Client: The target is acyl carrier protein from Flavobacteriaceae: MKEQLIAIVKEALELENENVSLTDHLSSYESWDSLGRLSLMALIDESFDIQLSDEEFNSFETIEDLHKALVAKKQ

The starting antibody Fv is: VH: QVQLQQSGTELVMPGASVKMSCKASGYLFTLTPMHWVKQRPGQGLEWIGSIKPRNGETSHNEKFKGKATLTVDESSSTAYMQLSSLTSEDSAVYFCSRMTFRYKTLKYWGQGTSVTVSS VL: DIVLTQSPAILSVSPGERVSFSCRASQNIGSALHWYQQRTNESPRLIIKYASILQSGIPSRFSGSGSGTDFTLSINSVESEDIADYYCQQSFTLLLTFGGGTKLELK

All structures and binding effects discussed here are computed, and none is measured.

Numbering sequentially along each chain, what happens with heavy Tyr103 to Ser plus heavy Tyr108 to Ile?

Consultant: Predicted affinity falls sharply. In the starting design, our first template, heavy Tyr103 rests against target Glu14 and Leu35, while heavy Tyr108 hydrogen-bonds to target Glu16. The mutant cannot be placed reliably on the target, and neither mutation can be blamed alone.

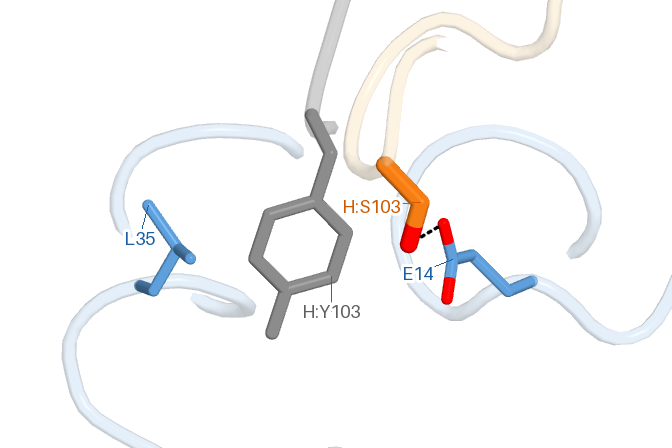
Heavy Tyr103 to Ser beside target Glu14 and Leu35, with the old side chain gray, the new one orange and target residues blue. Here and below, any dashes link polar atoms that lie close in one sampled model; the description keeps to bonds found in a majority of the models.

Client: What about heavy Tyr103 to Gln with heavy Lys107 to Gly?

Consultant: This is a much poorer predicted binder. It gives up the tyrosine ring and the lysine that forms a salt bridge with target Glu16. Its binding position is too uncertain to describe new contacts.

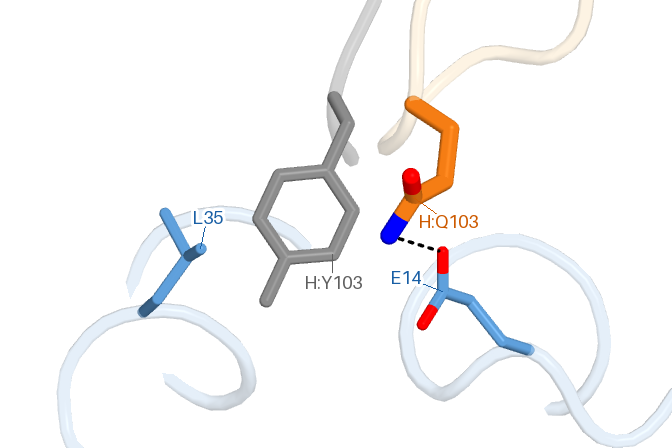
Heavy Tyr103 to Gln, with target Glu14 and Leu35.

Client: And heavy Arg102 to Lys?

Consultant: Predicted affinity rises, and this mutant becomes the template. Lysine keeps the salt bridge to target Asp33, the hydrogen bond to the Ser31 backbone and contact with Glu14 and Leu35. Its packing shifts from target Ser31 to Gly36, so the slimmer cation may fit better against that helix.

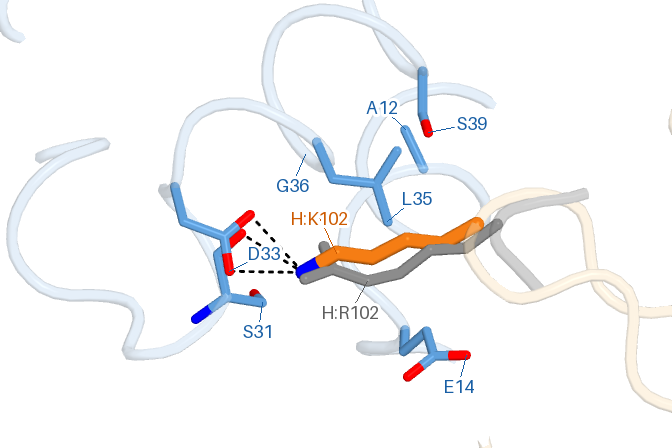
Heavy Arg102 to Lys among target Ser31, Asp33, Leu35 and Gly36.

Client: How does heavy Tyr108 to Gly fare?

Consultant: It is predicted to stabilize the complex and joins the template. The tyrosine's contacts with target Glu16 disappear, and glycine makes no lasting ones. However, heavy Val2 now meets Glu16, and heavy Arg54 hydrogen-bonds to target Ser47. Removing bulk may let the antibody settle differently.

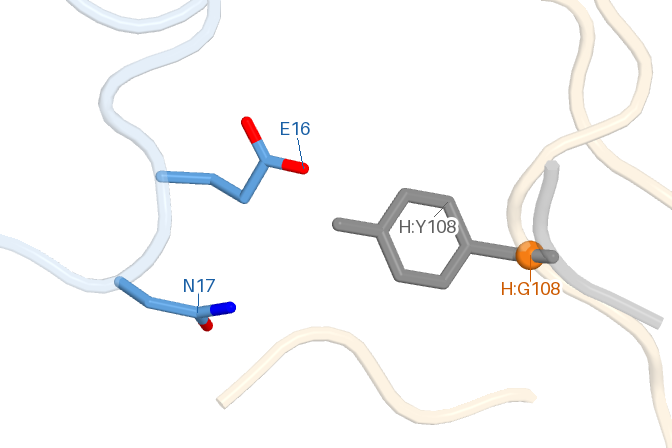
Heavy Tyr108 to Gly near target Glu16 and Asn17.

Client: What comes of heavy Arg54 to Phe with heavy Thr100 to Ser?

Consultant: Predicted affinity decreases steeply. Phenylalanine loses the bond to target Ser47 and finds no steady partner, while serine, like threonine, only grazes target Glu11 and Glu14. Heavy Lys107 gains a salt bridge to Glu14. Losing a positive charge near this acidic surface may hurt, but neither mutation is isolated.

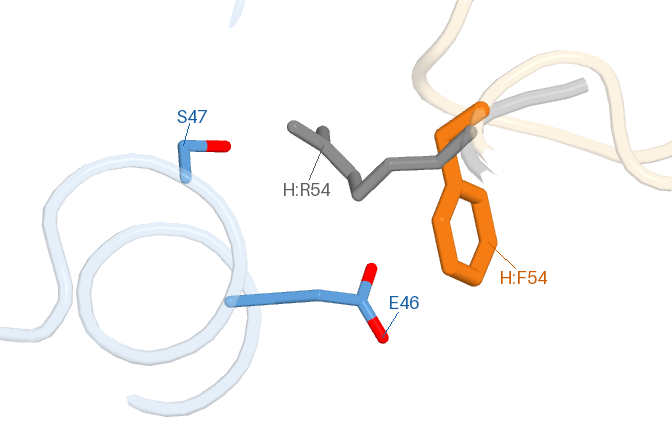
Heavy Arg54 to Phe beside target Glu46 and Ser47.

Client: And heavy Tyr103 to Asn?

Consultant: That is predicted to be very harmful. Asparagine hydrogen-bonds to target Glu14, as does heavy Thr100 now, but its position no longer covers target Leu35. Extra polar bonds apparently cannot replace a ring lying against a hydrophobic side chain.

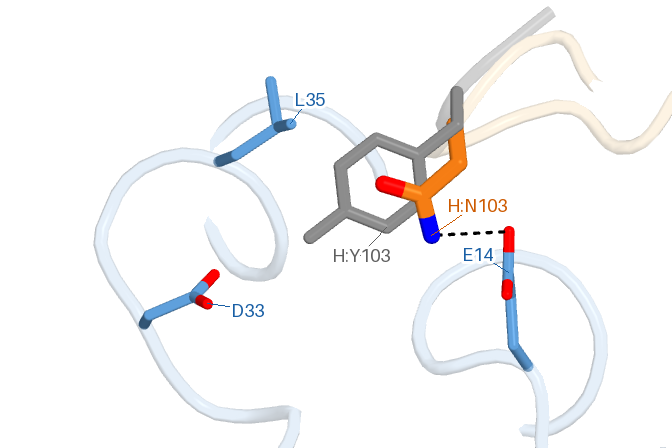
Heavy Tyr103 to Asn, with target Glu14, Asp33 and Leu35.

Client: What does heavy Leu31 to Tyr do?

Consultant: It is predicted to destabilize the complex greatly. Leucine, in the first heavy-chain binding loop, nestles against target Ile8 and Glu11. Tyrosine lies against Glu46 and Ser47 instead, and heavy Phe101 loses its backbone hydrogen bond to target Glu11. The ring may be too large for leucine's place.

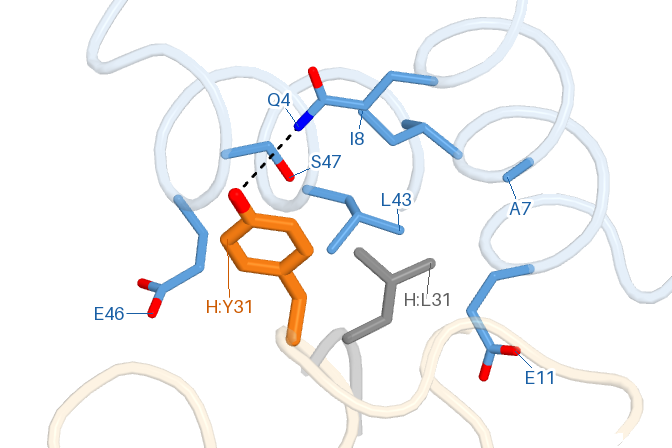
Heavy Leu31 to Tyr among target Ile8, Glu11, Glu46 and Ser47.

Client: How about heavy Lys107 to Ser?

Consultant: It is predicted to be harmless, with no real gain, so the template keeps lysine. The salt bridge to target Glu16 dwindles to a faint touch, and heavy Arg54 releases target Ser47. Neither interaction seems essential.

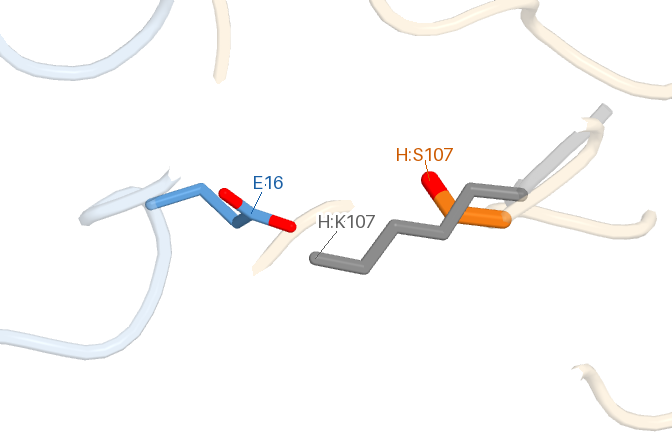
Heavy Lys107 to Ser beside target Glu16.

Client: And heavy Leu31 to Phe?

Consultant: Predicted affinity falls a long way. Like tyrosine, phenylalanine leaves target Ile8 and Glu11 for Glu46 and Ser47. Glu11 also loses its contact with heavy Thr32 and its backbone bond with heavy Phe101. This points to ring bulk, rather than tyrosine's hydroxyl, as the problem.

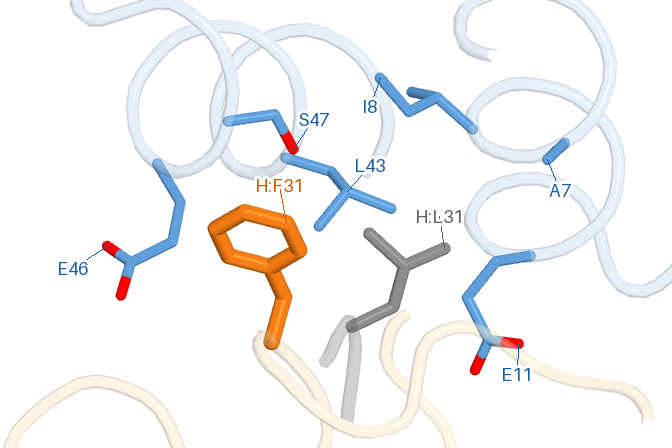
Heavy Leu31 to Phe, with target Ile8, Glu11, Glu46 and Ser47.

Client: What happens with heavy Phe101 to Asp?

Consultant: The mutant is a poorer predicted binder. Phenylalanine, in the third heavy-chain loop, touches target Glu11, Ser39, Ala42 and Leu43. Aspartate keeps the backbone bond to Glu11 and adds a hydrogen bond to Ser39, but retains packing only with Leu43. Although light Tyr50 now reaches target Leu35, a small anion probably suits this partly hydrophobic, acid-flanked patch poorly.

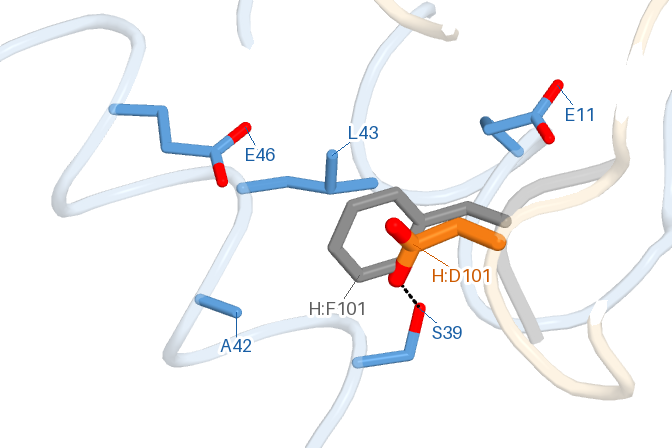
Heavy Phe101 to Asp among target Glu11, Ser39, Ala42 and Leu43.

Client: And heavy Thr100 to Leu?

Consultant: Predicted affinity decreases sharply. Threonine only brushes target Glu11 and Glu14, whereas leucine presses against Glu14. Meanwhile, packing is lost between heavy Leu28 and target Ala7, and between heavy Phe101 and target Glu11. The larger side chain may wedge the surfaces apart.

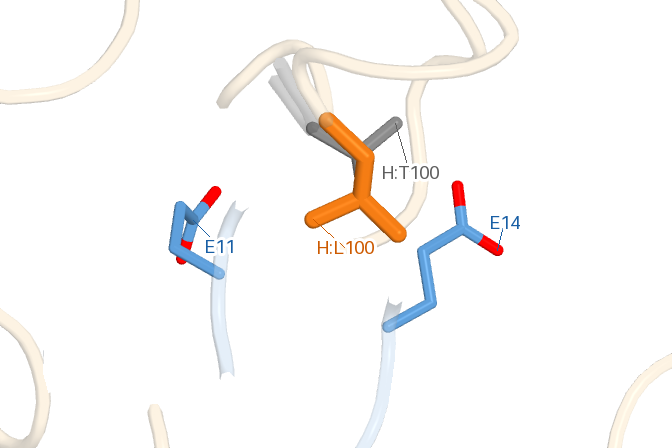
Heavy Thr100 to Leu near target Glu11 and Glu14.

Client: What about heavy Tyr103 to Lys?

Consultant: It is predicted to destabilize the complex severely, and no dependable binding arrangement emerges. A cation might seem suited to target Glu14, but a flexible chain probably cannot reproduce the ring's broad contact with that residue and Leu35.

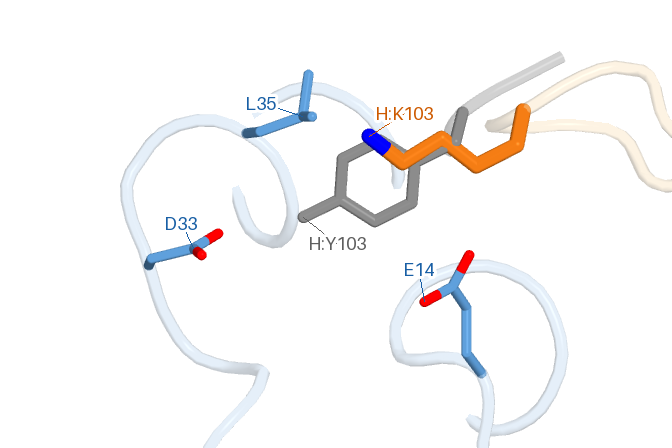
Heavy Tyr103 to Lys beside target Glu14, Asp33 and Leu35.

Client: And heavy Tyr103 to Gly?

Consultant: This is a far poorer predicted binder, again with no trustworthy placement. Glycine removes the side chain that meets target Glu14 and Leu35, and may also loosen the loop.

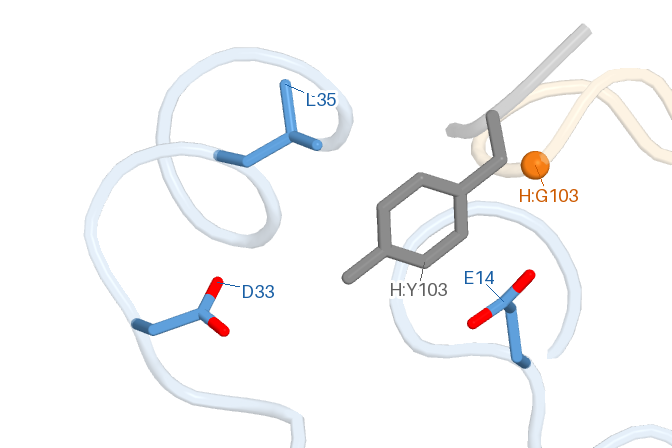
Heavy Tyr103 to Gly, with target Glu14, Asp33 and Leu35.

Client: How do heavy Thr100 to Ala and heavy Phe101 to His fare together?

Consultant: Predicted affinity increases, and both enter the template. Histidine loses target Ala42 but keeps the backbone bond to Glu11 and the packing with Glu11, Ser39 and Leu43, adding a hydrogen bond to Ser39. Alanine scarcely reaches Glu11, and heavy Lys107 gains a salt bridge to target Glu14. A polar ring plausibly suits this mixed surface, though the credit cannot be divided between the mutations.

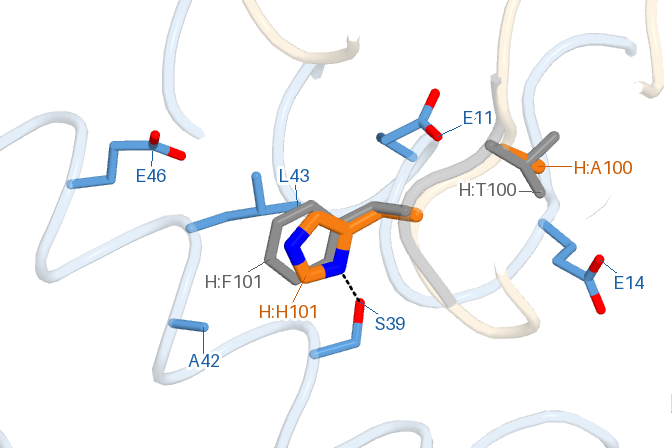
Heavy Phe101 to His and Thr100 to Ala among target Glu11, Glu14, Ser39 and Leu43.

Client: What does heavy Lys102 to Arg do in this template?

Consultant: The reversal is predicted to be harmful, so lysine stays. Arginine preserves the bonds to target Asp33 and Ser31, but its packing moves from Gly36 back to Ser31. Since the charge is unchanged, shape probably decides.

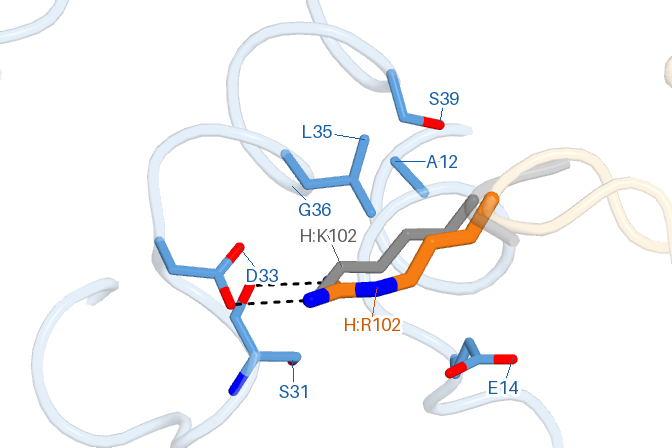
Heavy Lys102 to Arg near target Ser31, Asp33, Leu35 and Gly36.

Client: And heavy His101 to Thr?

Consultant: Predicted affinity falls. Threonine touches the same target residues and keeps the backbone bond, but trades the hydrogen bond with Ser39 for another with Glu11. Together with the aspartate result, this suggests that a ring fills the site better.

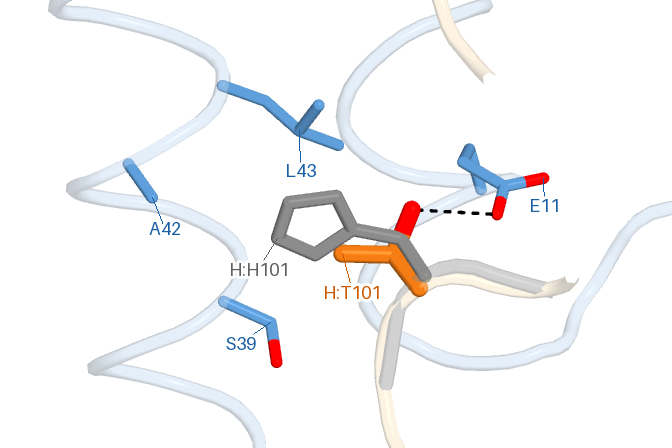
Heavy His101 to Thr beside target Glu11, Ser39 and Leu43.

Client: Which design is best overall?

Consultant: The template carrying heavy Thr100 to Ala, Phe101 to His, Arg102 to Lys and Tyr108 to Gly. It is a far better predicted binder than the start, with a confidently modelled interface: VH: QVQLQQSGTELVMPGASVKMSCKASGYLFTLTPMHWVKQRPGQGLEWIGSIKPRNGETSHNEKFKGKATLTVDESSSTAYMQLSSLTSEDSAVYFCSRMAHKYKTLKGWGQGTSVTVSS VL: DIVLTQSPAILSVSPGERVSFSCRASQNIGSALHWYQQRTNESPRLIIKYASILQSGIPSRFSGSGSGTDFTLSINSVESEDIADYYCQQSFTLLLTFGGGTKLELK

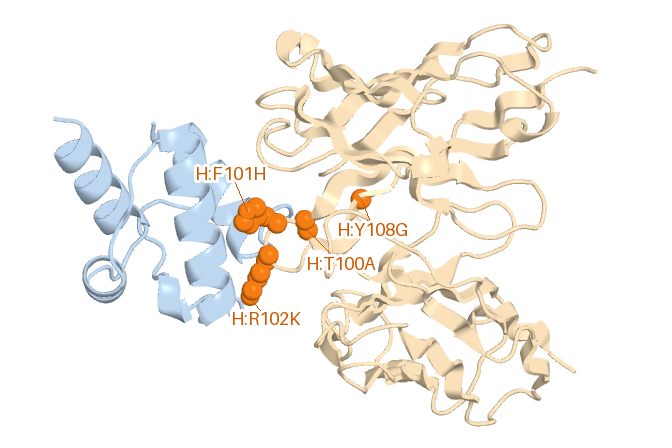
The final complex, with the target pale blue, the binder pale orange and side chains that differ from the start as orange spheres.

Client: So what does this target want from a binder?

Consultant: The predictions favor a snug third heavy-chain loop, with a ring at 101 against target Glu11, Ser39 and Leu43, lysine at 102 reaching Asp33, and tyrosine at 103 covering Glu14 and Leu35. They also favor leucine at heavy 31 beside target Ile8, and small residues at heavy 100 and 108, with Ala100 and His101 supported only as a pair.

Heavy Arg98 and light Lys49 form salt bridges with target glutamates, though no mutant probes them, while the charge at heavy 107 appears dispensable in the template where it is changed alone. The predictions argue against aromatic rings at heavy 31, bulk at 100, small polar or acidic residues at 101, and giving up the tyrosine at 103, even in exchange for new hydrogen bonds.